Biochemist: The target is a DUF2378 family protein from a Bacteroidota bacterium, or possibly one domain of it, and its partner is a 70-residue minibinder.

Target sequence: MEVKGTSVRSVIEFIDKFYPTRKQEWINALPAESKKIMTGFLFTNNWYPIKESLIIPMQTISKIFFGGDDVKTARTMGQYSADVALGGVYRFFIKFGSPQYIIERGSKVFATYFQPSELIVINSEKNGIVVHLTIFPESATILEENIAGWMERALEKSGCKNVKATITRSIAKGDKITEFVIRWD

Starting binder: MTLRERILAILREAKARVFRDNPNLSEDERANVSDMVSDLMARVRAMSEEELEEVKREKPWMFNYKLDDY

This is the structural model for those sequences.
Amino acid sequence: MEVKGTSVRSVIEFIDKFYPTRKQEWINALPAESKKIMTGFLFTNNWYPIKESLIIPMQTISKIFFGGDDVKTARTMGQYSADVALGGVYRFFIKFGSPQYIIERGSKVFATYFQPSELIVINSEKNGIVVHLTIFPESATILEENIAGWMERALEKSGCKNVKATITRSIAKGDKITEFVIRWD
Amino acid sequence: MTLRERILAILREAKARVFRDNPNLSEDERANVSDMVSDLMARVRAMSEEELEEVKREKPWMFNYKLDDY
């Protein structure tokens, strides 16, 4: 499974933003293949191996900066990524559509960030949305929680209150699909 | 100019400003923005006059906007 270089860059940008004076500590803790990717030239249009370029680097952030709390790490990083995307390039457009629209757009473009992958909206209601990962063969808890954090924050920035994204089925835990159930007031 | 034409022009200008202000977007990022704007424009083309008037009432910021205010 592979991830787009833009997502790999986002991990580095998170460290540069929140832990700039401790970046070398993170780099030194990475296995050799991860370290090579994180310190080398990063081409945003290239595909990178998901384990070495995303999962392991995020788990290392979790270990060093979050006390090994992979869920909190992933949710925090996902929220930051949503803040950057929806406060920047997409800031005009997210206000034009419904809150559900931004999740539907994310679903449609998901395969441009992960391959092979499929994220689909199963149900869309006034105060809730259900989303499935149906193809994600090298899933991990930290990835699934990162996606959940992104969606949660995206709905918050679209004006939804008390947004709660819950993972009720998980490929990383042996299920056939990952199910995100998202509710708000 | 009709209200429909005004809204379509606003969406086109918003896209143009994104590309002008963010020249280093990846090919995929540019394609994703372009596809989203095309979808939004298709939705506007399909709106009734009543729906267009509702957009104007509910989103007045679009018609007097500075893009940096979002």

What is the site like?

Structural biologist: It is mostly helical and rich in aromatics. The target presents V89, Y90, F92, F93, F96 and Y101, alongside the basic R91, K95 and R105. The structures are computed, and every shift in binding is a prediction, with no measurement behind it.

Biochemist: Each step makes substitutions in the best binder so far, the parent, and is compared with it. What do N32Q and M62L do?

Structural biologist: N32, in the binder's helix 2, touches target V109, while M62, in helix 4, lies against target F92 and F96. Predicted binding is about unchanged, so the parent stays. Q32 meets target Y90 and hydrogen-bonds to Y113. L62 keeps both phenylalanine contacts, suggesting that another hydrophobic side chain can serve there.

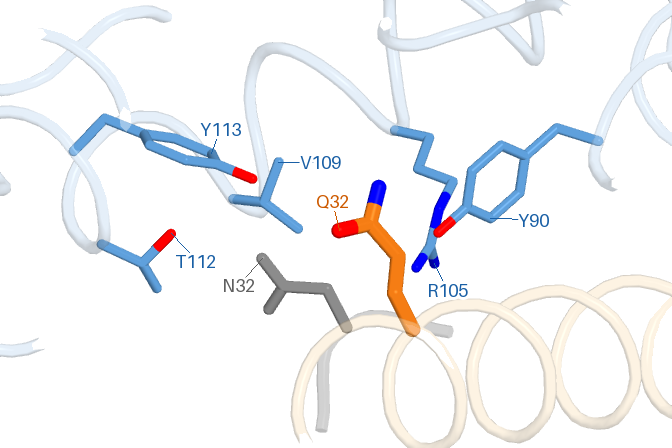
N32Q near target Y90, R105, V109 and Y113, with the old side chain gray, the new one orange and target residues blue. In every panel, a dashed line is a polar contact in that particular model; the text goes by what most predictions agree on, which may be fewer bonds.

Biochemist: What about L40E?

Structural biologist: L40, in helix 2, rests against target F93, F96 and Y101. The variant is inferior by the score and is set aside. E40 retains only F96, so lost aromatic packing may be the cost in this parent.

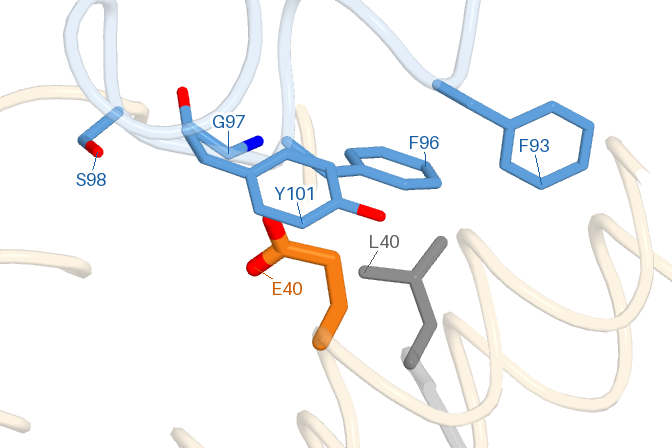
L40E with target F93, F96 and Y101.

Biochemist: And V37A with E58K?

Structural biologist: V37, in helix 2, contacts target F93, and E58, in helix 3, has no lasting target contact. The pair is predicted to bind more tightly and becomes the parent. A37 still touches F93, K58 finds no steady partner, and binder N22 and N32 gain target V89 and Y90, respectively. The smaller alanine may let the helix settle differently, but neither substitution can be credited alone.

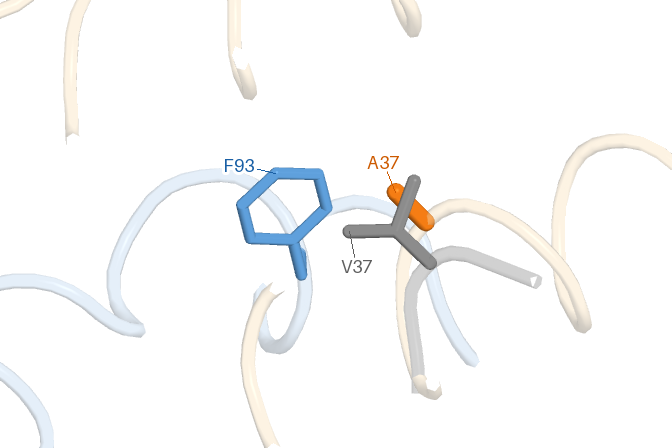
V37A beside target F93.

Biochemist: How do E27G and K59S fare?

Structural biologist: E27, in helix 2, grazes target N45, and the loop residue K59 lies on target F96. This variant is far inferior by the score. G27 still grazes N45, but S59 loses F96 and only brushes target K95. Losing lysine's long hydrocarbon stem could matter, as could glycine's tendency to loosen a helix.

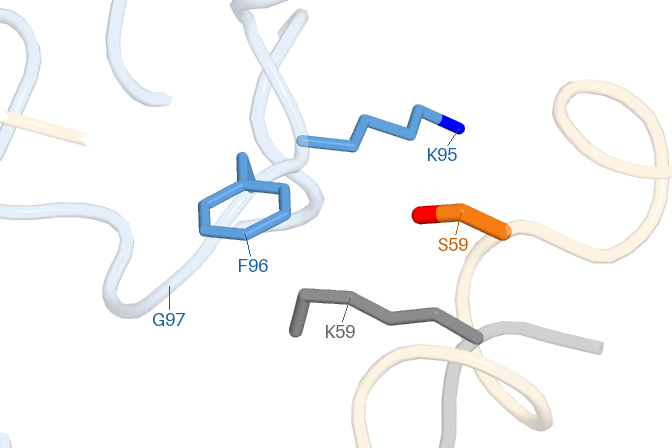
K59S with target K95, F96 and G97.

Biochemist: What happens with S26Y?

Structural biologist: S26 sits in a loop, just within reach of target T44 and N45. The result is about level by the score and is not kept. Y26 only skims target R9, so the added ring apparently finds little to bury itself against.

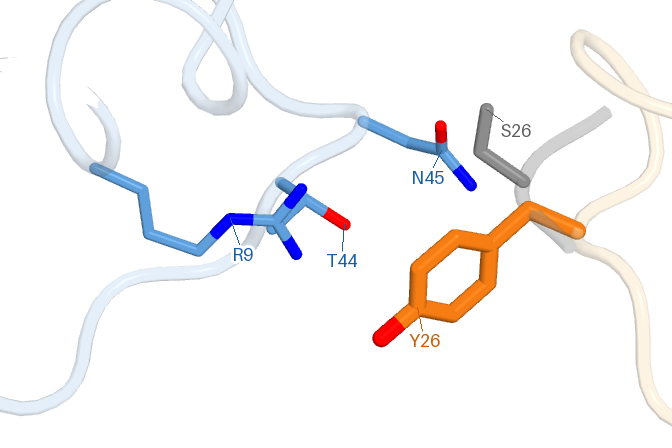
S26Y near target R9, T44 and N45.

Biochemist: And I10F together with Y65W?

Structural biologist: I10, in helix 1, leans on target F92, while Y65, in a loop, has no steady target partner. The pair is predicted to bind more weakly. F10 hardly reaches F92, and W65 also lacks a partner. A rigid ring may fit position 10 less well than isoleucine, though the tryptophan could contribute.

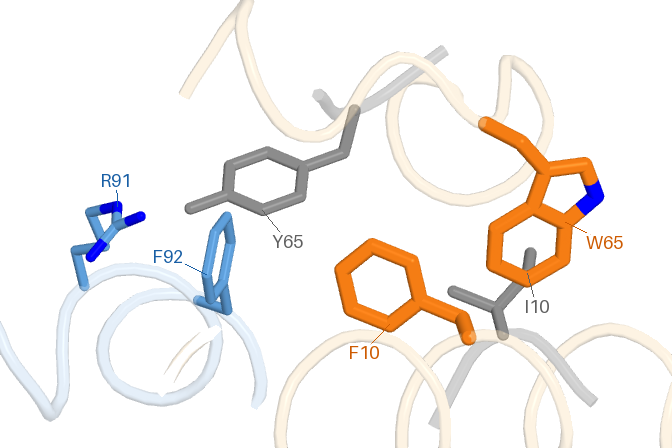
I10F and Y65W with target R91 and F92.

Biochemist: What about V18F with Y65S?

Structural biologist: V18, in helix 1, touches target V89, and Y65 again has no regular contact. Predicted binding is much weaker. F18 meets target Y90 instead, S65 stays unengaged, and binder N32 and V33 lose target Y90 and F93, respectively. The bulky ring may disturb its neighbours' packing, but its effect is not isolated.

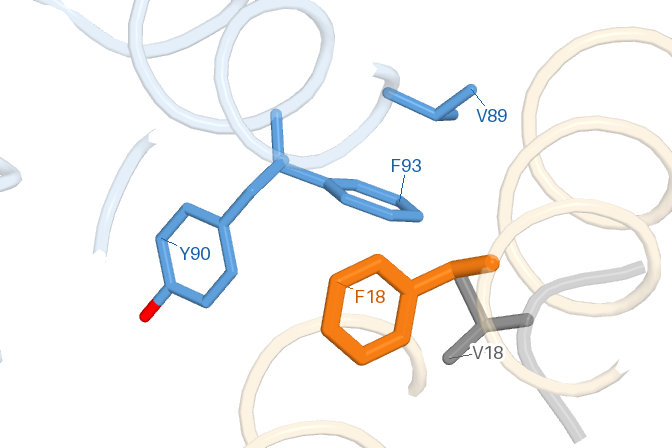
V18F among target V89, Y90 and F93.

Biochemist: How do E29R and L40N compare with the parent?

Structural biologist: Both are in helix 2, where E29 brushes target Y90 and L40 contacts target F93, F96 and Y101. They roughly tie with it by the score, and the parent stays. R29 makes only glancing contacts and N40 keeps just F96. Binder D39 gains packing on Y101 and binder R43 hydrogen-bonds to the F96 backbone, which may compensate.

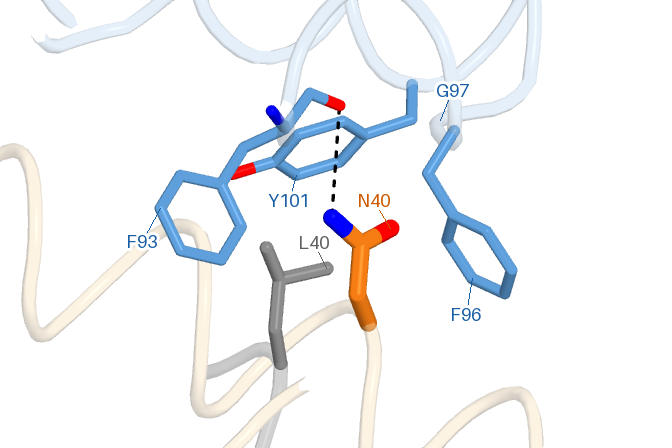
L40N with target F93, F96 and Y101.

Biochemist: And A14P with L40G?

Structural biologist: A14, in helix 1, nestles against target F92 and F93, and L40 has the same aromatic partners as before. The variant is far inferior by the score, and the binder cannot be placed reliably, so there are no contacts to interpret. Proline and glycine both tend to destabilize helices, a plausible cause.

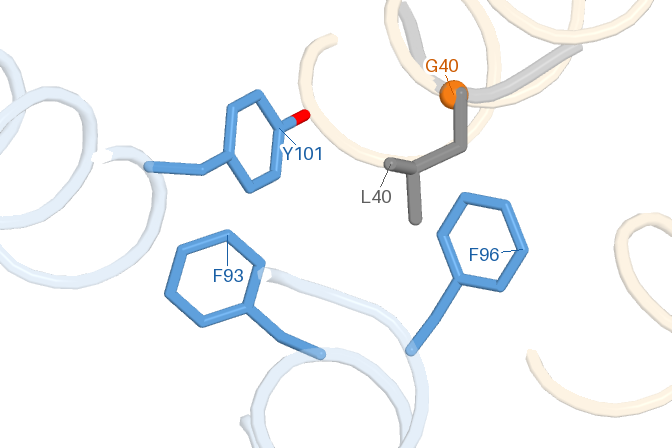
The site of L40G, with target F93, F96 and Y101.

Biochemist: What do V55I and K66R bring?

Structural biologist: V55, in helix 3, touches target F96, while the loop residue K66 makes no sustained contact. Predicted binding hardly moves, and neither is kept. I55 still touches F96 and R66 remains free, as one might expect of conservative substitutions.

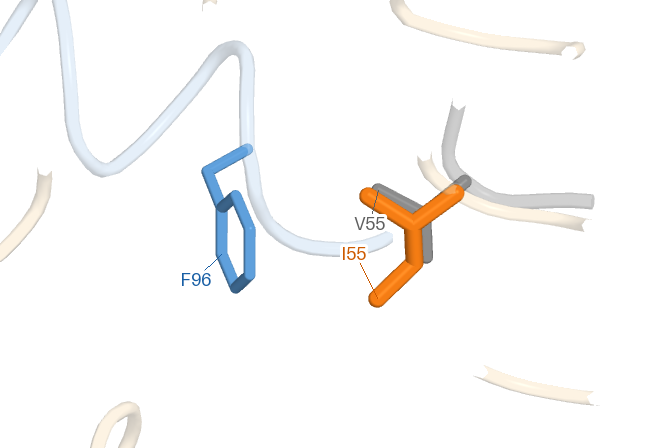
V55I beside target F96.

Biochemist: What about M36K on its own?

Structural biologist: M36, in helix 2, lies among target Y90, F93 and R105. The variant is predicted to bind far more weakly, and no trustworthy arrangement of the complex emerges. Lysine would put a positive charge among aromatic rings and beside an arginine, which probably suits the site poorly.

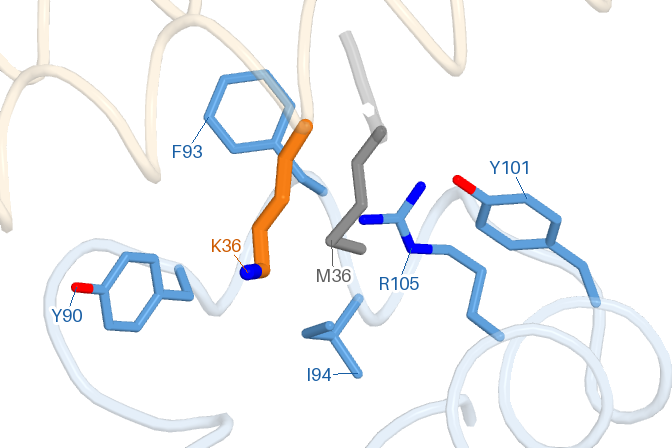
The site of M36K, with target Y90, F93, I94, Y101 and R105.

Biochemist: And E27R with Y70R?

Structural biologist: E27 lightly touches target N45, and the binder's terminal Y70 rests on target R91. The pair is comparable by the score, leaving the parent in place. R27 has no persistent contact and R70 only grazes R91, suggesting that these peripheral contacts contribute little.

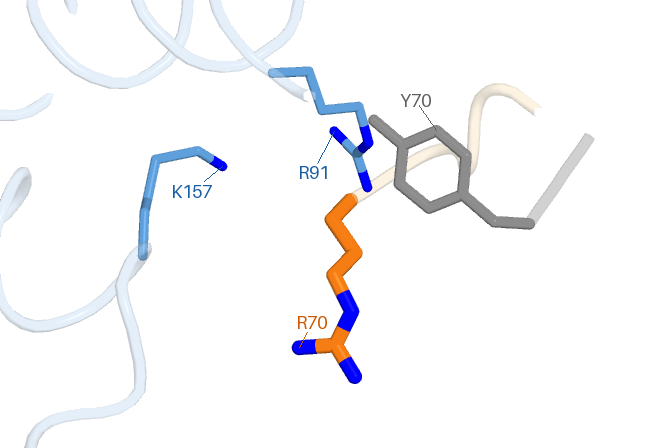
Y70R near target R91 and K157, with the old binder laid onto the new pose.

Biochemist: What does L40E do in the parent carrying A37 and K58?

Structural biologist: L40 again starts against target F93, F96 and Y101. This time the variant is superior by the score and becomes the parent. E40 holds both F96 and Y101, binder D39 gains packing on Y101, and binder K59 hydrogen-bonds to the backbone of target K95. Glutamate's methylenes may supply packing while its charge stays exposed. Since the same substitution is inferior in the starting binder, its value appears to depend on A37, K58 or both.

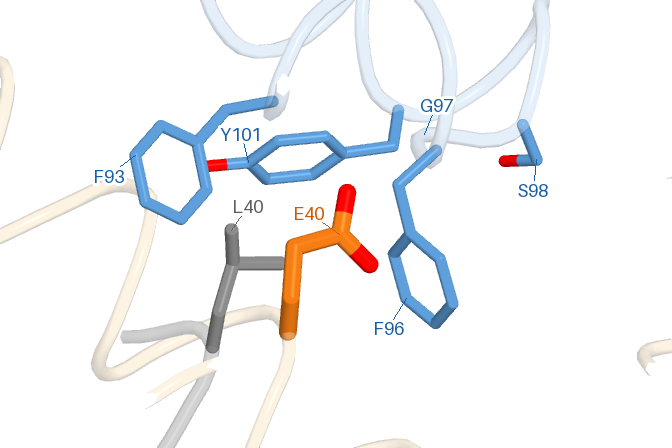
L40E with target F93, F96, G97, S98 and Y101.

Biochemist: How does W61D fare?

Structural biologist: W61, in helix 4, spans target F92, K95 and F96. The variant is predicted to bind more weakly. D61 has no stable target contact, and gains elsewhere, including a salt bridge from binder D39 to target R105, apparently cannot replace the broad indole surface.

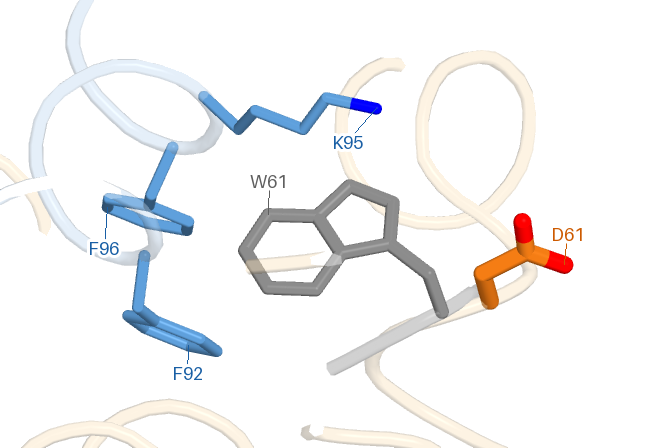
W61D with target F92, K95 and F96.

Biochemist: And I7P with L11R?

Structural biologist: In helix 1, I7 touches target F96, and L11 touches target F92, F93 and F96. The pair is far inferior by the score. P7 loses its contact and R11 keeps only F96. Proline may distort the helix, and arginine brings charge to a nonpolar patch; either could be responsible.

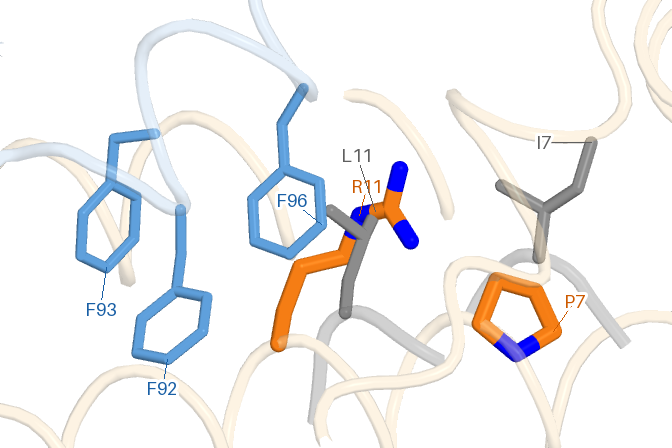
L11R and I7P with target F92, F93 and F96.

Biochemist: What about D35N with A37P?

Structural biologist: In helix 2, D35 lies against target R105 and forms a salt bridge with it, while A37 meets target F93. Predicted binding is much weaker, with the binder's placement too uncertain to read. Asparagine cannot make that salt bridge and proline may kink the helix, but their effects cannot be separated.

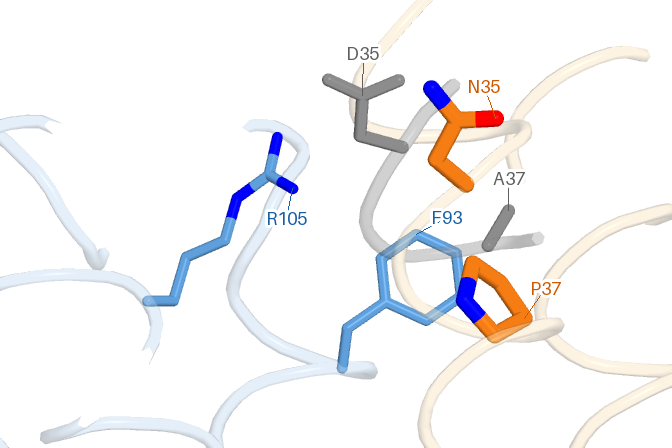
The sites of D35N and A37P, with target F93 and R105.

Biochemist: And A14V with R43Q?

Structural biologist: A14 contacts target F92 and F93, while R43, in helix 2, skims target F96, G97 and S98. The pair is predicted to bind more tightly and is carried forward. V14 keeps both rings, Q43 settles against target Y101, and binder E40 gains F93. Valine may fill the space more fully, and glutamine may fit better beside the tyrosine, though neither is tested alone.

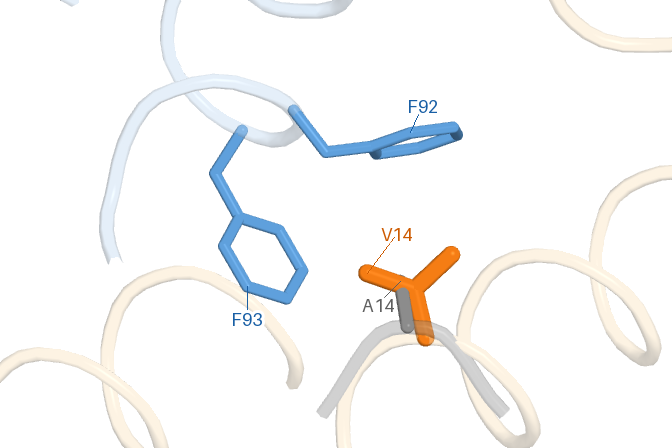
A14V beside target F92 and F93.

Biochemist: What does V14M do?

Structural biologist: V14 sits against target F92 and F93. The variant is far inferior by the score. M14 touches target F92 and K95 instead, the binder shifts, and its I10 and L11 lose F92 and F93, respectively. The position seems to have room for alanine or valine, but not for a long side chain.

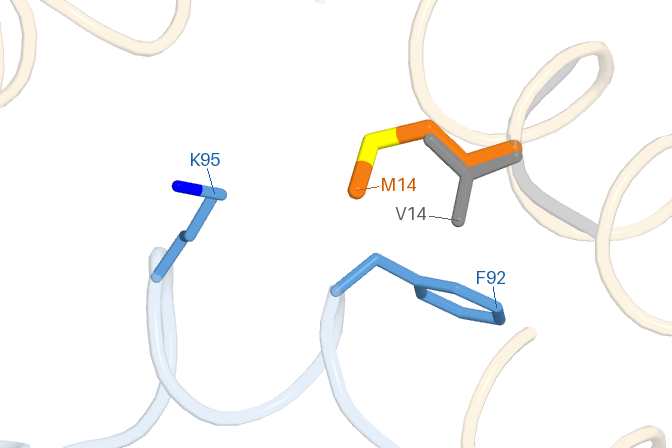
V14M near target F92 and K95, with the old binder laid onto the new pose.

Biochemist: Which design is best overall?

Structural biologist: The one carrying A14V, V37A, L40E, R43Q and E58K. It is predicted to bind far more tightly than the starting binder, and its interface is modelled with confidence.

Final binder: MTLRERILAILREVKARVFRDNPNLSEDERANVSDMASDEMAQVRAMSEEELEEVKRKKPWMFNYKLDDY

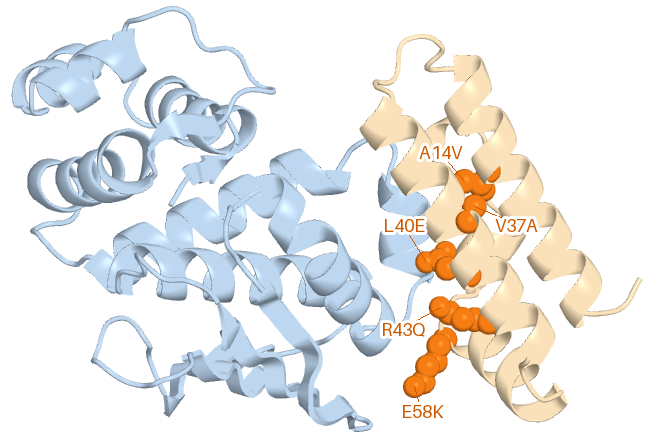
The whole final complex, with the target pale blue, the binder pale orange and side chains that differ from the start as orange spheres.

Biochemist: So what does this target want from a binder?

Structural biologist: The predictions favor nonpolar cover for target F92, F93 and F96. The binder's helix 1 supplies aliphatic I7, I10 and L11 and a compact residue at 14, with V18 on neighbouring target V89. Further along the binder, they favor a large aromatic at 61, and the best design keeps a hydrophobic residue at 62 and the long stem of K59.

On helix 2, they favor methionine over lysine at 36, and the best design has an acid at 35 facing target R105, a small residue at 37, and D39 and Q43 against target Y101. Whether leucine or glutamate is preferred at binder position 40 depends on the rest of the sequence. Peripheral positions such as 26, 66 and 70 appear tolerant.

The predictions argue against a long side chain at 14, a positive charge at 36 and a short acid at 61. With less certainty, because those substitutions come in pairs, they also disfavor aromatic rings at 10 or 18, arginine at 11, serine at 59, and proline or glycine within the contacting helices.